Biochemist: The target is an F420-dependent enzyme from Streptomycetaceae, possibly one domain of it: MRLPGRVDRPAFRVNRLPGPPATAPAPPAAYASPMADVRNPTPEYLAFWRERHVCTLTTLRPDGTPHVVPVGVTYDPEAGVARVITGKGTRKVANILAAGPEGARVAVCQMHKARWATLEGRAAIRTEPEAVADAVSRYAERYERTPRPNPERIVIEIALDRALGNA

The starting nanobody is: QVQLQESGGGLVQAGGSLRLSCAASGRTAGIYGMGWYRQAPGKERELVATIGVSGTTKYADSVRGRFTIARDNAKNTVYLQMNSLNPEDTAVYYCNAKRAGYGTRATEDYWGQGTQVTVSS

In silico complex, binder last:
Amino acid sequence: MRLPGRVDRPAFRVNRLPGPPATAPAPPAAYASPMADVRNPTPEYLAFWRERHVCTLTTLRPDGTPHVVPVGVTYDPEAGVARVITGKGTRKVANILAAGPEGARVAVCQMHKARWATLEGRAAIRTEPEAVADAVSRYAERYERTPRPNPERIVIEIALDRALGNA
Amino acid sequence: QVQLQESGGGLVQAGGSLRLSCAASGRTAGIYGMGWYRQAPGKERELVATIGVSGTTKYADSVRGRFTIARDNAKNTVYLQMNSLNPEDTAVYYCNAKRAGYGTRATEDYWGQGTQVTVSS
């Protein structure tokens, strides 16, 4: 296994080689950026997530096709999560529930001109009133508005394991 | 409605310290930021420090490095530690809470009654 190397550091590297004749050991953290520690982002990366940007959320339908819709996102590095507030009767929620108890693999992405950032992890649904109220307050801080009342509101809580981007 | 109760003001000699507290009560859901503003005689009210539910802080340049804002989210209480006070810090200090209005873009601002801080030379 050759190590890691031949690739540069400021860019995401997909130095993949076809693999099998060589056994595929634990892939190294070649795809882990310096932002892979979702609990300790750089100040610039975190600041980008504090700016008001509409994000996308990608989930997978049961047939494996992607579902991508605009959402608001709040990033909480102290807890290692991202949160999306939404109504429980939406396709994004159905896709997450269909993934079962291990959680759905999801990504949230934002961009502004040439800057971009993506957070990835496993999503679960939180319905507890306290969790919903906390998520709403975090949304209001970022986006400077409270969402309209919605008794069906829930939180998609994403346990993060990867941060990507050039911010 | 949100009610804000300030405490901790008073008279202190230059170089000294004070700690202000502000507890929010009432309809506190949806408060996304709290902070302190101050108003000296003959001046307009000015921002001193704010803290959001995310922990994001903002300080006026005149207090950066001397004042520290902190929040206890469980108690809806914000604190302002004021160190190295000088006579120019003399003012009435007002607690503020910002709540986003439902179905609107307008921020609702709630204010305490104010607490006097006097720094003598």
């Amino acid at each position: 296994m050759r190590l890691p190397g031949r690739v540069d550091r400021p860019a995401f590297r997909v130095n993949r080689l076809p693999g099998p004749p060589a056994t595929a050991p634990a892939p190294p953290a070649a795809y882990a950026s310096p932002m892979a520690d979702v609990r300790n982002p750089t100040p610039e990366y975190l600041a980008f997530w504090r700016e008001r940007h509409v994000c996308t959320l990608t989930t997978l339908r049961p047939d494996g096709t992607p579902h991508v819709v605009p959402v608001g996102v709040t990033y909480d590095p102290e807890a290692g999560v991202a949160r999306v507030i939404t109504g429980k009767g939406t396709r994004k929620v159905a896709n997450i529930l269909a993934a079962g108890p291990e959680g759905a693999r999801v990504a949230v992405c934002q961009m502004h001109k040439a800057r971009w950032a993506t957070l990835e992890g496993r999503a679960a649904i939180r319905t507890e009133p306290e969790a919903v109220a906390d998520a709403v307050s975090r949304y209001a801080e970022r986006y400077e508005r409270t969402p309209r009342p919605n008794p069906e509101r829930i939180v998609i809580e994403i346990a993060l394991d990867r941060a990507l981007g050039n911010a | 409605q949100v009610q804000l109760q300030e405490s901790g003001g008073g008279l202190v000699q230059a170089g000294g310290s004070l700690r202000l507290s502000c507890a929010a009560s009432g309809r506190t859901a949806g408060i996304y930021g709290m902070g302190w503003y101050r108003q000296a005689p003959g001046k307009e009210r000015e921002l001193v420090a704010t803290i959001g539910v995310s922990g994001t802080t903002k300080y006026a340049d005149s207090v950066r490095g001397r004042f520290t804002i902190a929040r206890d989210n469980a108690k809806n209480t914000v604190y302002l530690q004021m160190n190295s006070l000088n006579p120019e810090d003399t003012a009435v200090y007002y607690c503020n809470a910002k709540r986003a209005g439902y179905g609107t873009r307008a921020t609702e601002d709630y204010w305490g009654q104010g607490t006097q801080v006097t720094v003598s030379s």

Structural biologist: All structures and outcomes here are a model's predictions, unverified by measurement.

Biochemist: Numbering each chain sequentially, binder E108 in CDR3 has no steady target contact. Should E108Y go into the affinity-maturation round?

Structural biologist: No; it is predicted to undermine binding badly, so the starting design remains our baseline. The mutant has no reliable docked position, which the contacts don't explain.

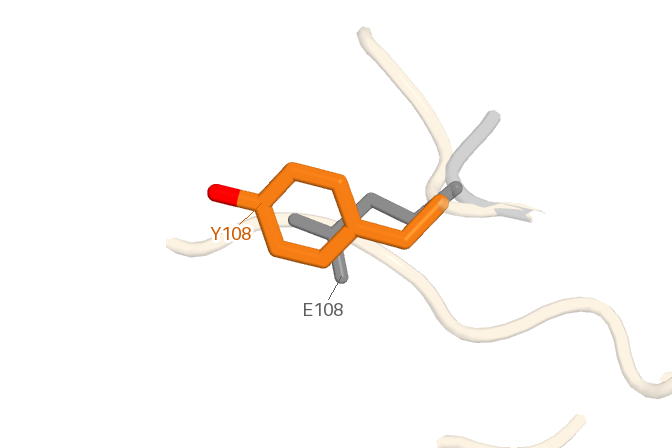
E108Y on the earlier pose, with the old side chain gray and the new orange; target residues, blue elsewhere, are too distant to appear. These views use one predicted model apiece and draw its polar contacts as dashes; the text follows the consensus of the predictions, so the two can differ.

Biochemist: Binder S54 hydrogen-bonds to target E141, A100 rests against target R145 and T146, and R105 grazes that R145. Would S54R/A100I/R105A bind better or worse than the baseline?

Structural biologist: Far worse, by prediction. No convincing complex forms, and the three replacements' effects can't be separated here.

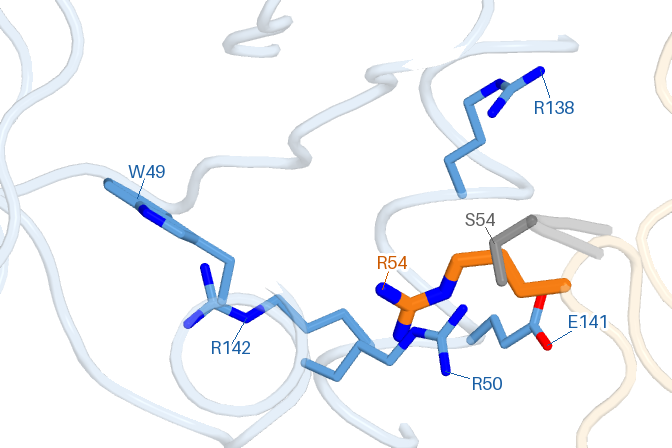
S54R with target R50, R138 and E141.

Biochemist: Binder R27 in CDR1 makes no lasting contact. Is R27Y a downgrade?

Structural biologist: No, a predicted upgrade, and our new baseline. Y27 only brushes target P149, but the binder's T28 and G30 gain backbone hydrogen bonds to target S137, and its A29 meets target A133. Binder V53 loses its bond to target E141, and A100 its packing against target T146. The benefit probably comes from reseating CDR1.

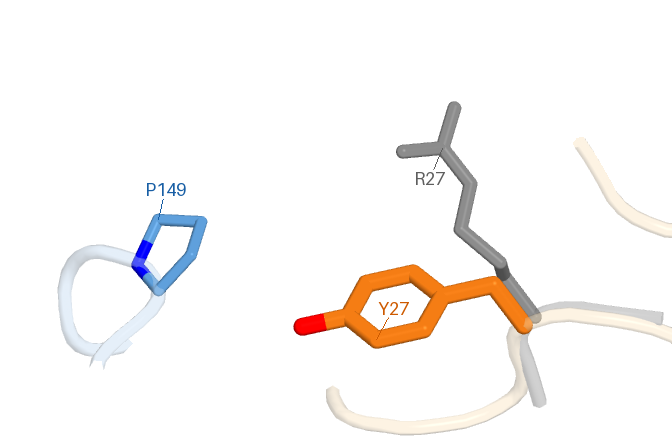
R27Y near target P149, with the old binder laid onto the new pose.

Biochemist: In CDR3, A100 contacts target R145 and T146, Y102 covers target T146, R148 and P149, and G103 has a backbone bond to target R145. Does A100S/Y102D/G103R gain or lose affinity?

Structural biologist: Neither; predicted affinity is about the same, and the baseline stays. S100 adds packing against target E144, D102 only skims the loop, and R103 approaches the similarly charged target R148. Gains and losses may cancel.

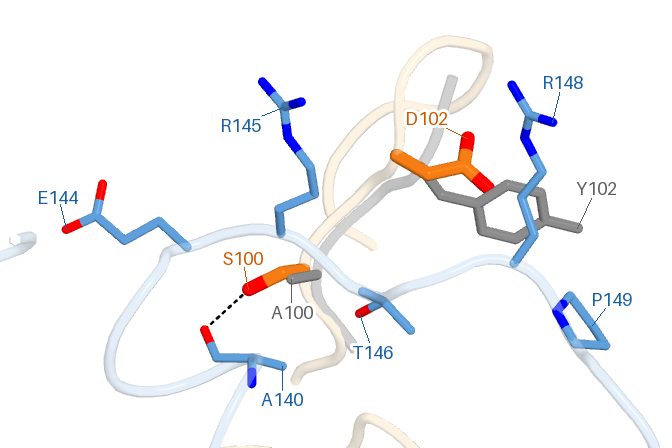
A100S/Y102D with target E144, R145, T146, R148 and P149.

Biochemist: Binder V53 in CDR2 lies against the target helix at S137, R138 and E141. Should V53R go forward?

Structural biologist: No; it is expected to weaken binding severely, and the mutant can't be placed reliably. A long, positive side chain may be unwelcome beside target R138.

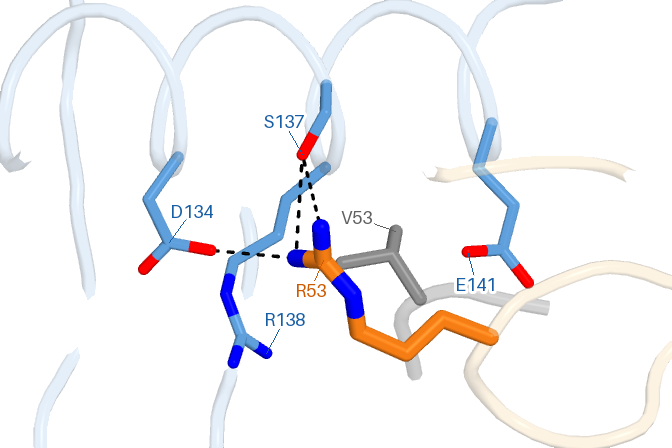
V53R with target D134, S137, R138 and E141.

Biochemist: Binder Y27 just brushes target P149. Would Y27D bind better or worse?

Structural biologist: Worse, in the model. D27 has no steady contact, and binder T28, A29 and A100 lose contacts with target S137, A133 and T146, respectively. Tyrosine may support a CDR1 arrangement that neither charged residue does.

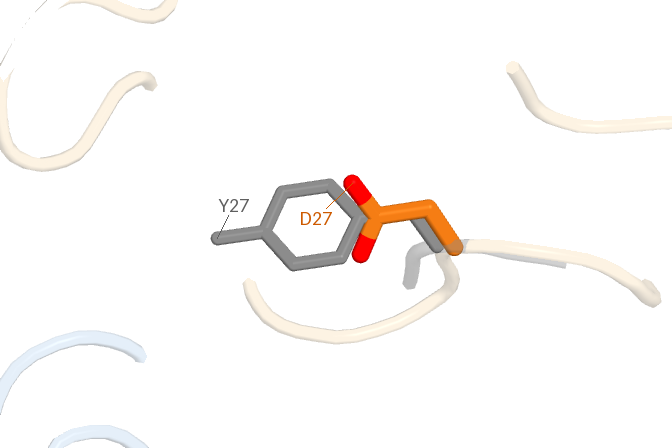
Y27D, with the old binder laid onto the new pose and no target residue in range.

Biochemist: Binder A100 sits against target R145, with a backbone bond to target T146. Should A100Q be considered a downgrade?

Structural biologist: Yes, a large predicted downgrade. Q100 keeps those contacts and bonds to the backbone of target E144, but binder G101 loses its backbone-to-backbone bond with target T146. The longer side chain may pry the loops apart there.

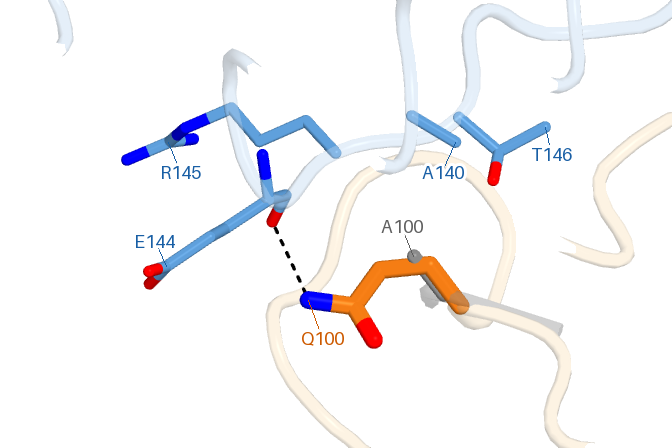
A100Q with target A140, E144, R145 and T146.

Biochemist: Binder G30 in CDR1 has a backbone bond to target S137. Does G30R gain or lose affinity?

Structural biologist: It loses much of its predicted affinity, with no dependable binding mode. There is probably too little room for arginine so close to the helix.

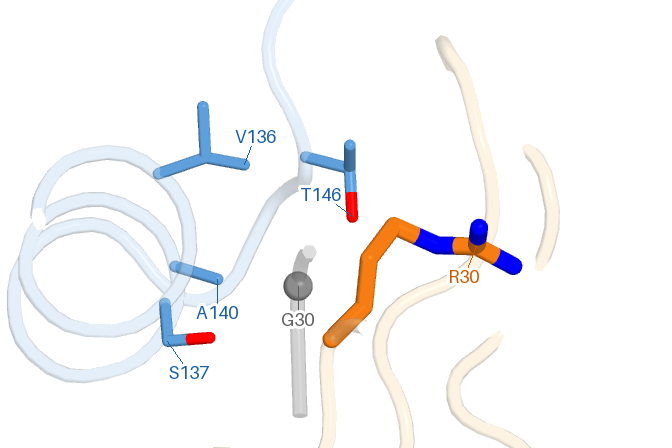
G30R with target V136, S137, A140 and T146.

Biochemist: Binder S54 in CDR2 holds target E141 through both backbone and side chain. Should S54R alone join the maturation round?

Structural biologist: No; modelled binding falls sharply, and no clear pose emerges. Serine's small hydroxyl seems to fit that carboxylate in a way arginine can't, despite its complementary charge.

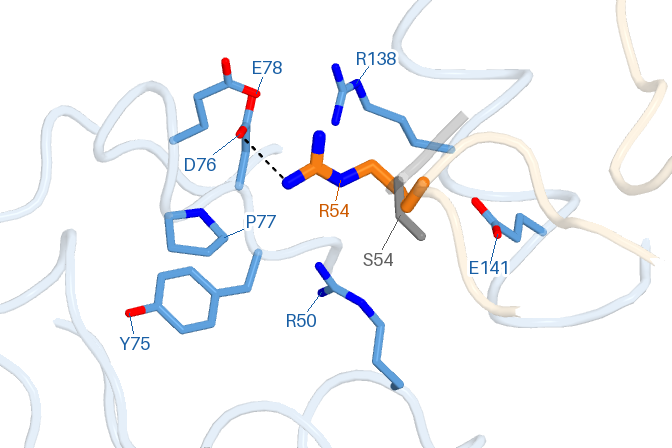
S54R with target R50, E78, R138 and E141.

Biochemist: Binder G103 makes a backbone bond to target R145. Would G103S bind better or worse?

Structural biologist: Worse than the baseline, as computed. The bond survives, so the contacts don't explain the drop.

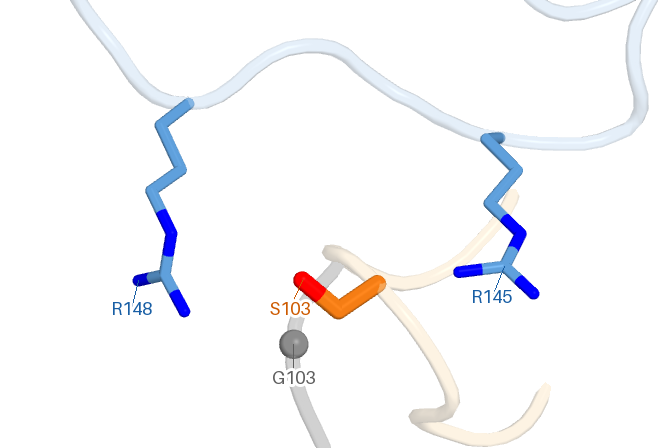
G103S with target R145 and R148.

Biochemist: Is G103I, replacing that same glycine beside target R145, a downgrade?

Structural biologist: Yes, a predicted downgrade. I103 loses steady contact with the target. Glycine may suit this loop's shape best, although arginine is tolerated here when accompanied by other replacements.

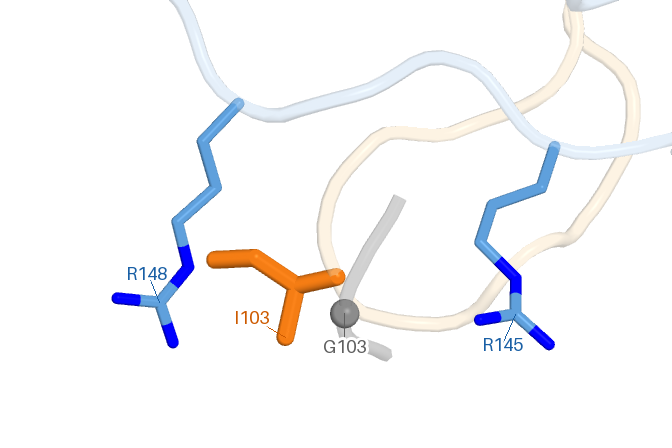
G103I with target R145 and R148.

Biochemist: Returning to binder G30 and its backbone bond to target S137, does G30S gain or lose affinity?

Structural biologist: It is predicted to lose a great deal. S30 merely grazes target S137, binder T28 and I31 lose their bonds to it, and binder A29 leaves target A133. Regained contacts at binder V53 and A100 don't compensate. Apparently even a small side chain unseats CDR1.

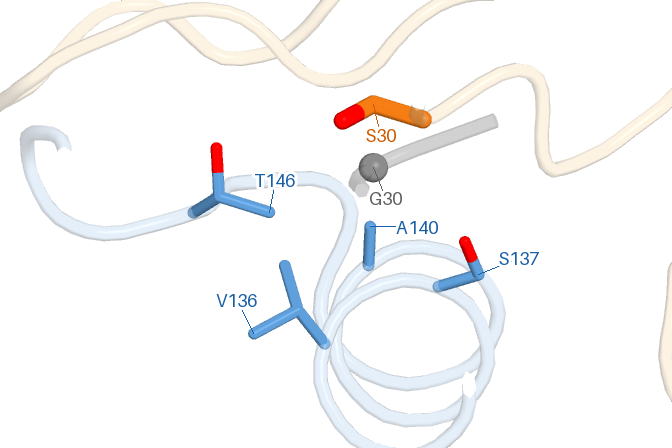
G30S with target V136, S137, A140 and T146.

Biochemist: Binder G33 has no steady contact, V53 lies against target S137, R138 and E141, and T56 lightly touches target R50 and E141. Should G33R/V53Q/T56I go forward?

Structural biologist: Yes; it is predicted to boost binding and becomes the baseline. Q53 stays on the helix, bonding to target D134 and, by its backbone, to target E141. I56 leans on target R50 and R33 grazes target E141, while binder A100 loses its bond to target T146. The CDR2 contacts plausibly help, but no single replacement can take the credit.

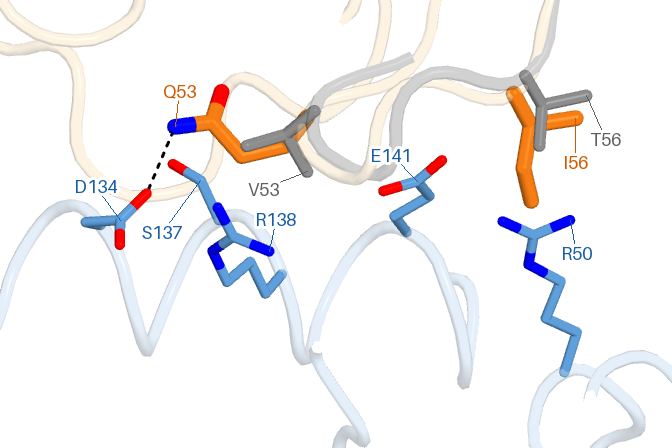
V53Q/T56I with target R50, D134, S137, R138 and E141.

Biochemist: Binder G55 in CDR2 has no consistent partner on the target. Would G55V bind better or worse?

Structural biologist: Far worse, by prediction, with no trustworthy pose. Contacts don't account for it; perhaps this turn needs backbone angles that valine can't readily adopt.

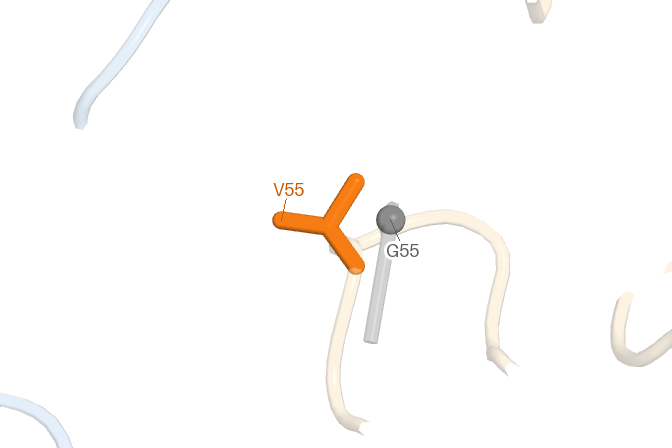
G55V, with no target residue near enough to draw.

Biochemist: Binder Y27 brushes target P149, S54 bonds to target E141, and Y102 spans target T146 through P149. Is Y27P/S54H/Y102S a downgrade?

Structural biologist: Yes, a computed downgrade. H54 bonds to target S137 and keeps the backbone bond to target E141, and binder Y32, G55 and I56 gain contacts. However, P27 has no steady contact, S102 reaches only target T146, and binder A29 and G30 lose their hold on the helix. The lost aromatic and CDR1 packing may outweigh the gains, though the replacements aren't separated.

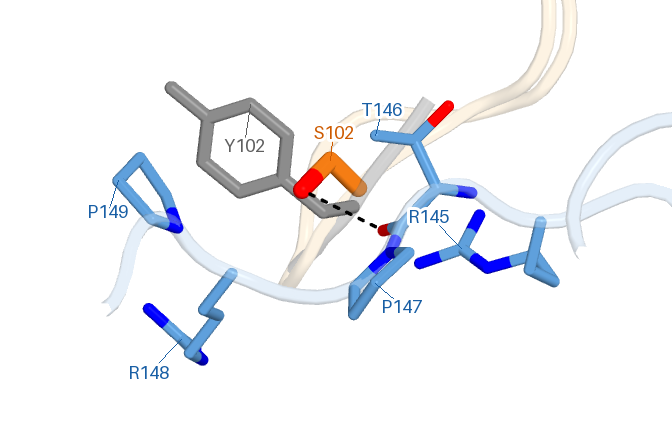
Y102S with target R145 through P149.

Biochemist: Binder G52 in CDR2 scarcely reaches target E141. Does G52E gain or lose affinity?

Structural biologist: It gains predicted affinity and becomes the baseline. E52 presses against target E141, bringing negative charges together. The added packing may outweigh the repulsion, but the contacts don't fully explain the gain.

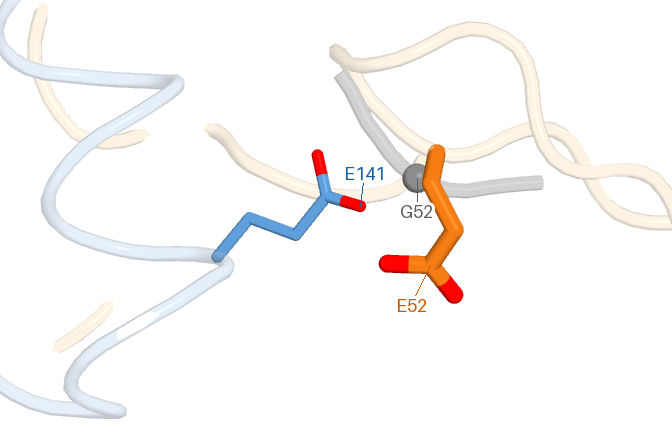
G52E with target E141.

Biochemist: Binder I31 in CDR1 has a backbone bond to target S137. Should I31L go into the maturation round?

Structural biologist: No; it is expected to undermine binding heavily. L31 keeps the bond, so the contacts offer no explanation. Isoleucine's branching might help shape the loop.

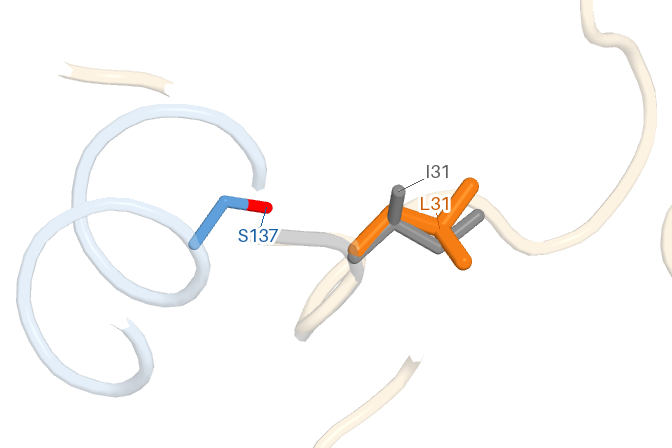
I31L with target S137.

Biochemist: Which design comes out best?

Structural biologist: The one carrying R27Y/G33R/G52E/V53Q/T56I, predicted to bind far better than the start, with a confidently modelled interface: QVQLQESGGGLVQAGGSLRLSCAASGYTAGIYRMGWYRQAPGKERELVATIEQSGITKYADSVRGRFTIARDNAKNTVYLQMNSLNPEDTAVYYCNAKRAGYGTRATEDYWGQGTQVTVSS

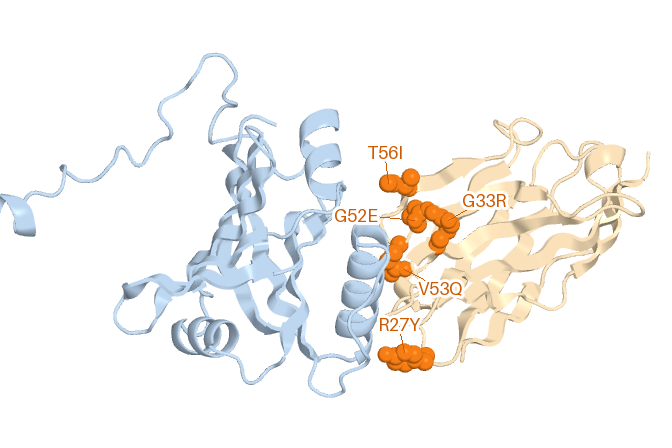
The final complex, with the target pale blue, the binder pale orange and side chains that differ from the start as orange spheres.

Biochemist: What does this target want from a binder?

Structural biologist: The predictions favor close backbone contact with the target's A133–E141 helix and E144–P149 loop. In CDR1, T28, G30 and I31 bond to target S137, while A29 and Y32 lie against the helix. That arrangement does best with tyrosine at 27, glycine at 30 and isoleucine at 31.

In CDR2, they favor a small hydroxyl at 54 for target E141 and, despite its charge, glutamate at 52. Glutamine at 53, reaching target D134, and hydrophobic isoleucine at 56, against target R50, are supported as a set with binder R33.

In CDR3, they favor a small residue at 100, the G101 backbone paired with target T146, an aromatic ring at 102 across target T146 through P149, and glycine at 103 beside target R145.

They argue against arginine at binder 53 or 54, glutamine at 100, and added side chains at 30 or 55. Even positions without steady contact deserve caution, as the predicted losses for G55V and E108Y show.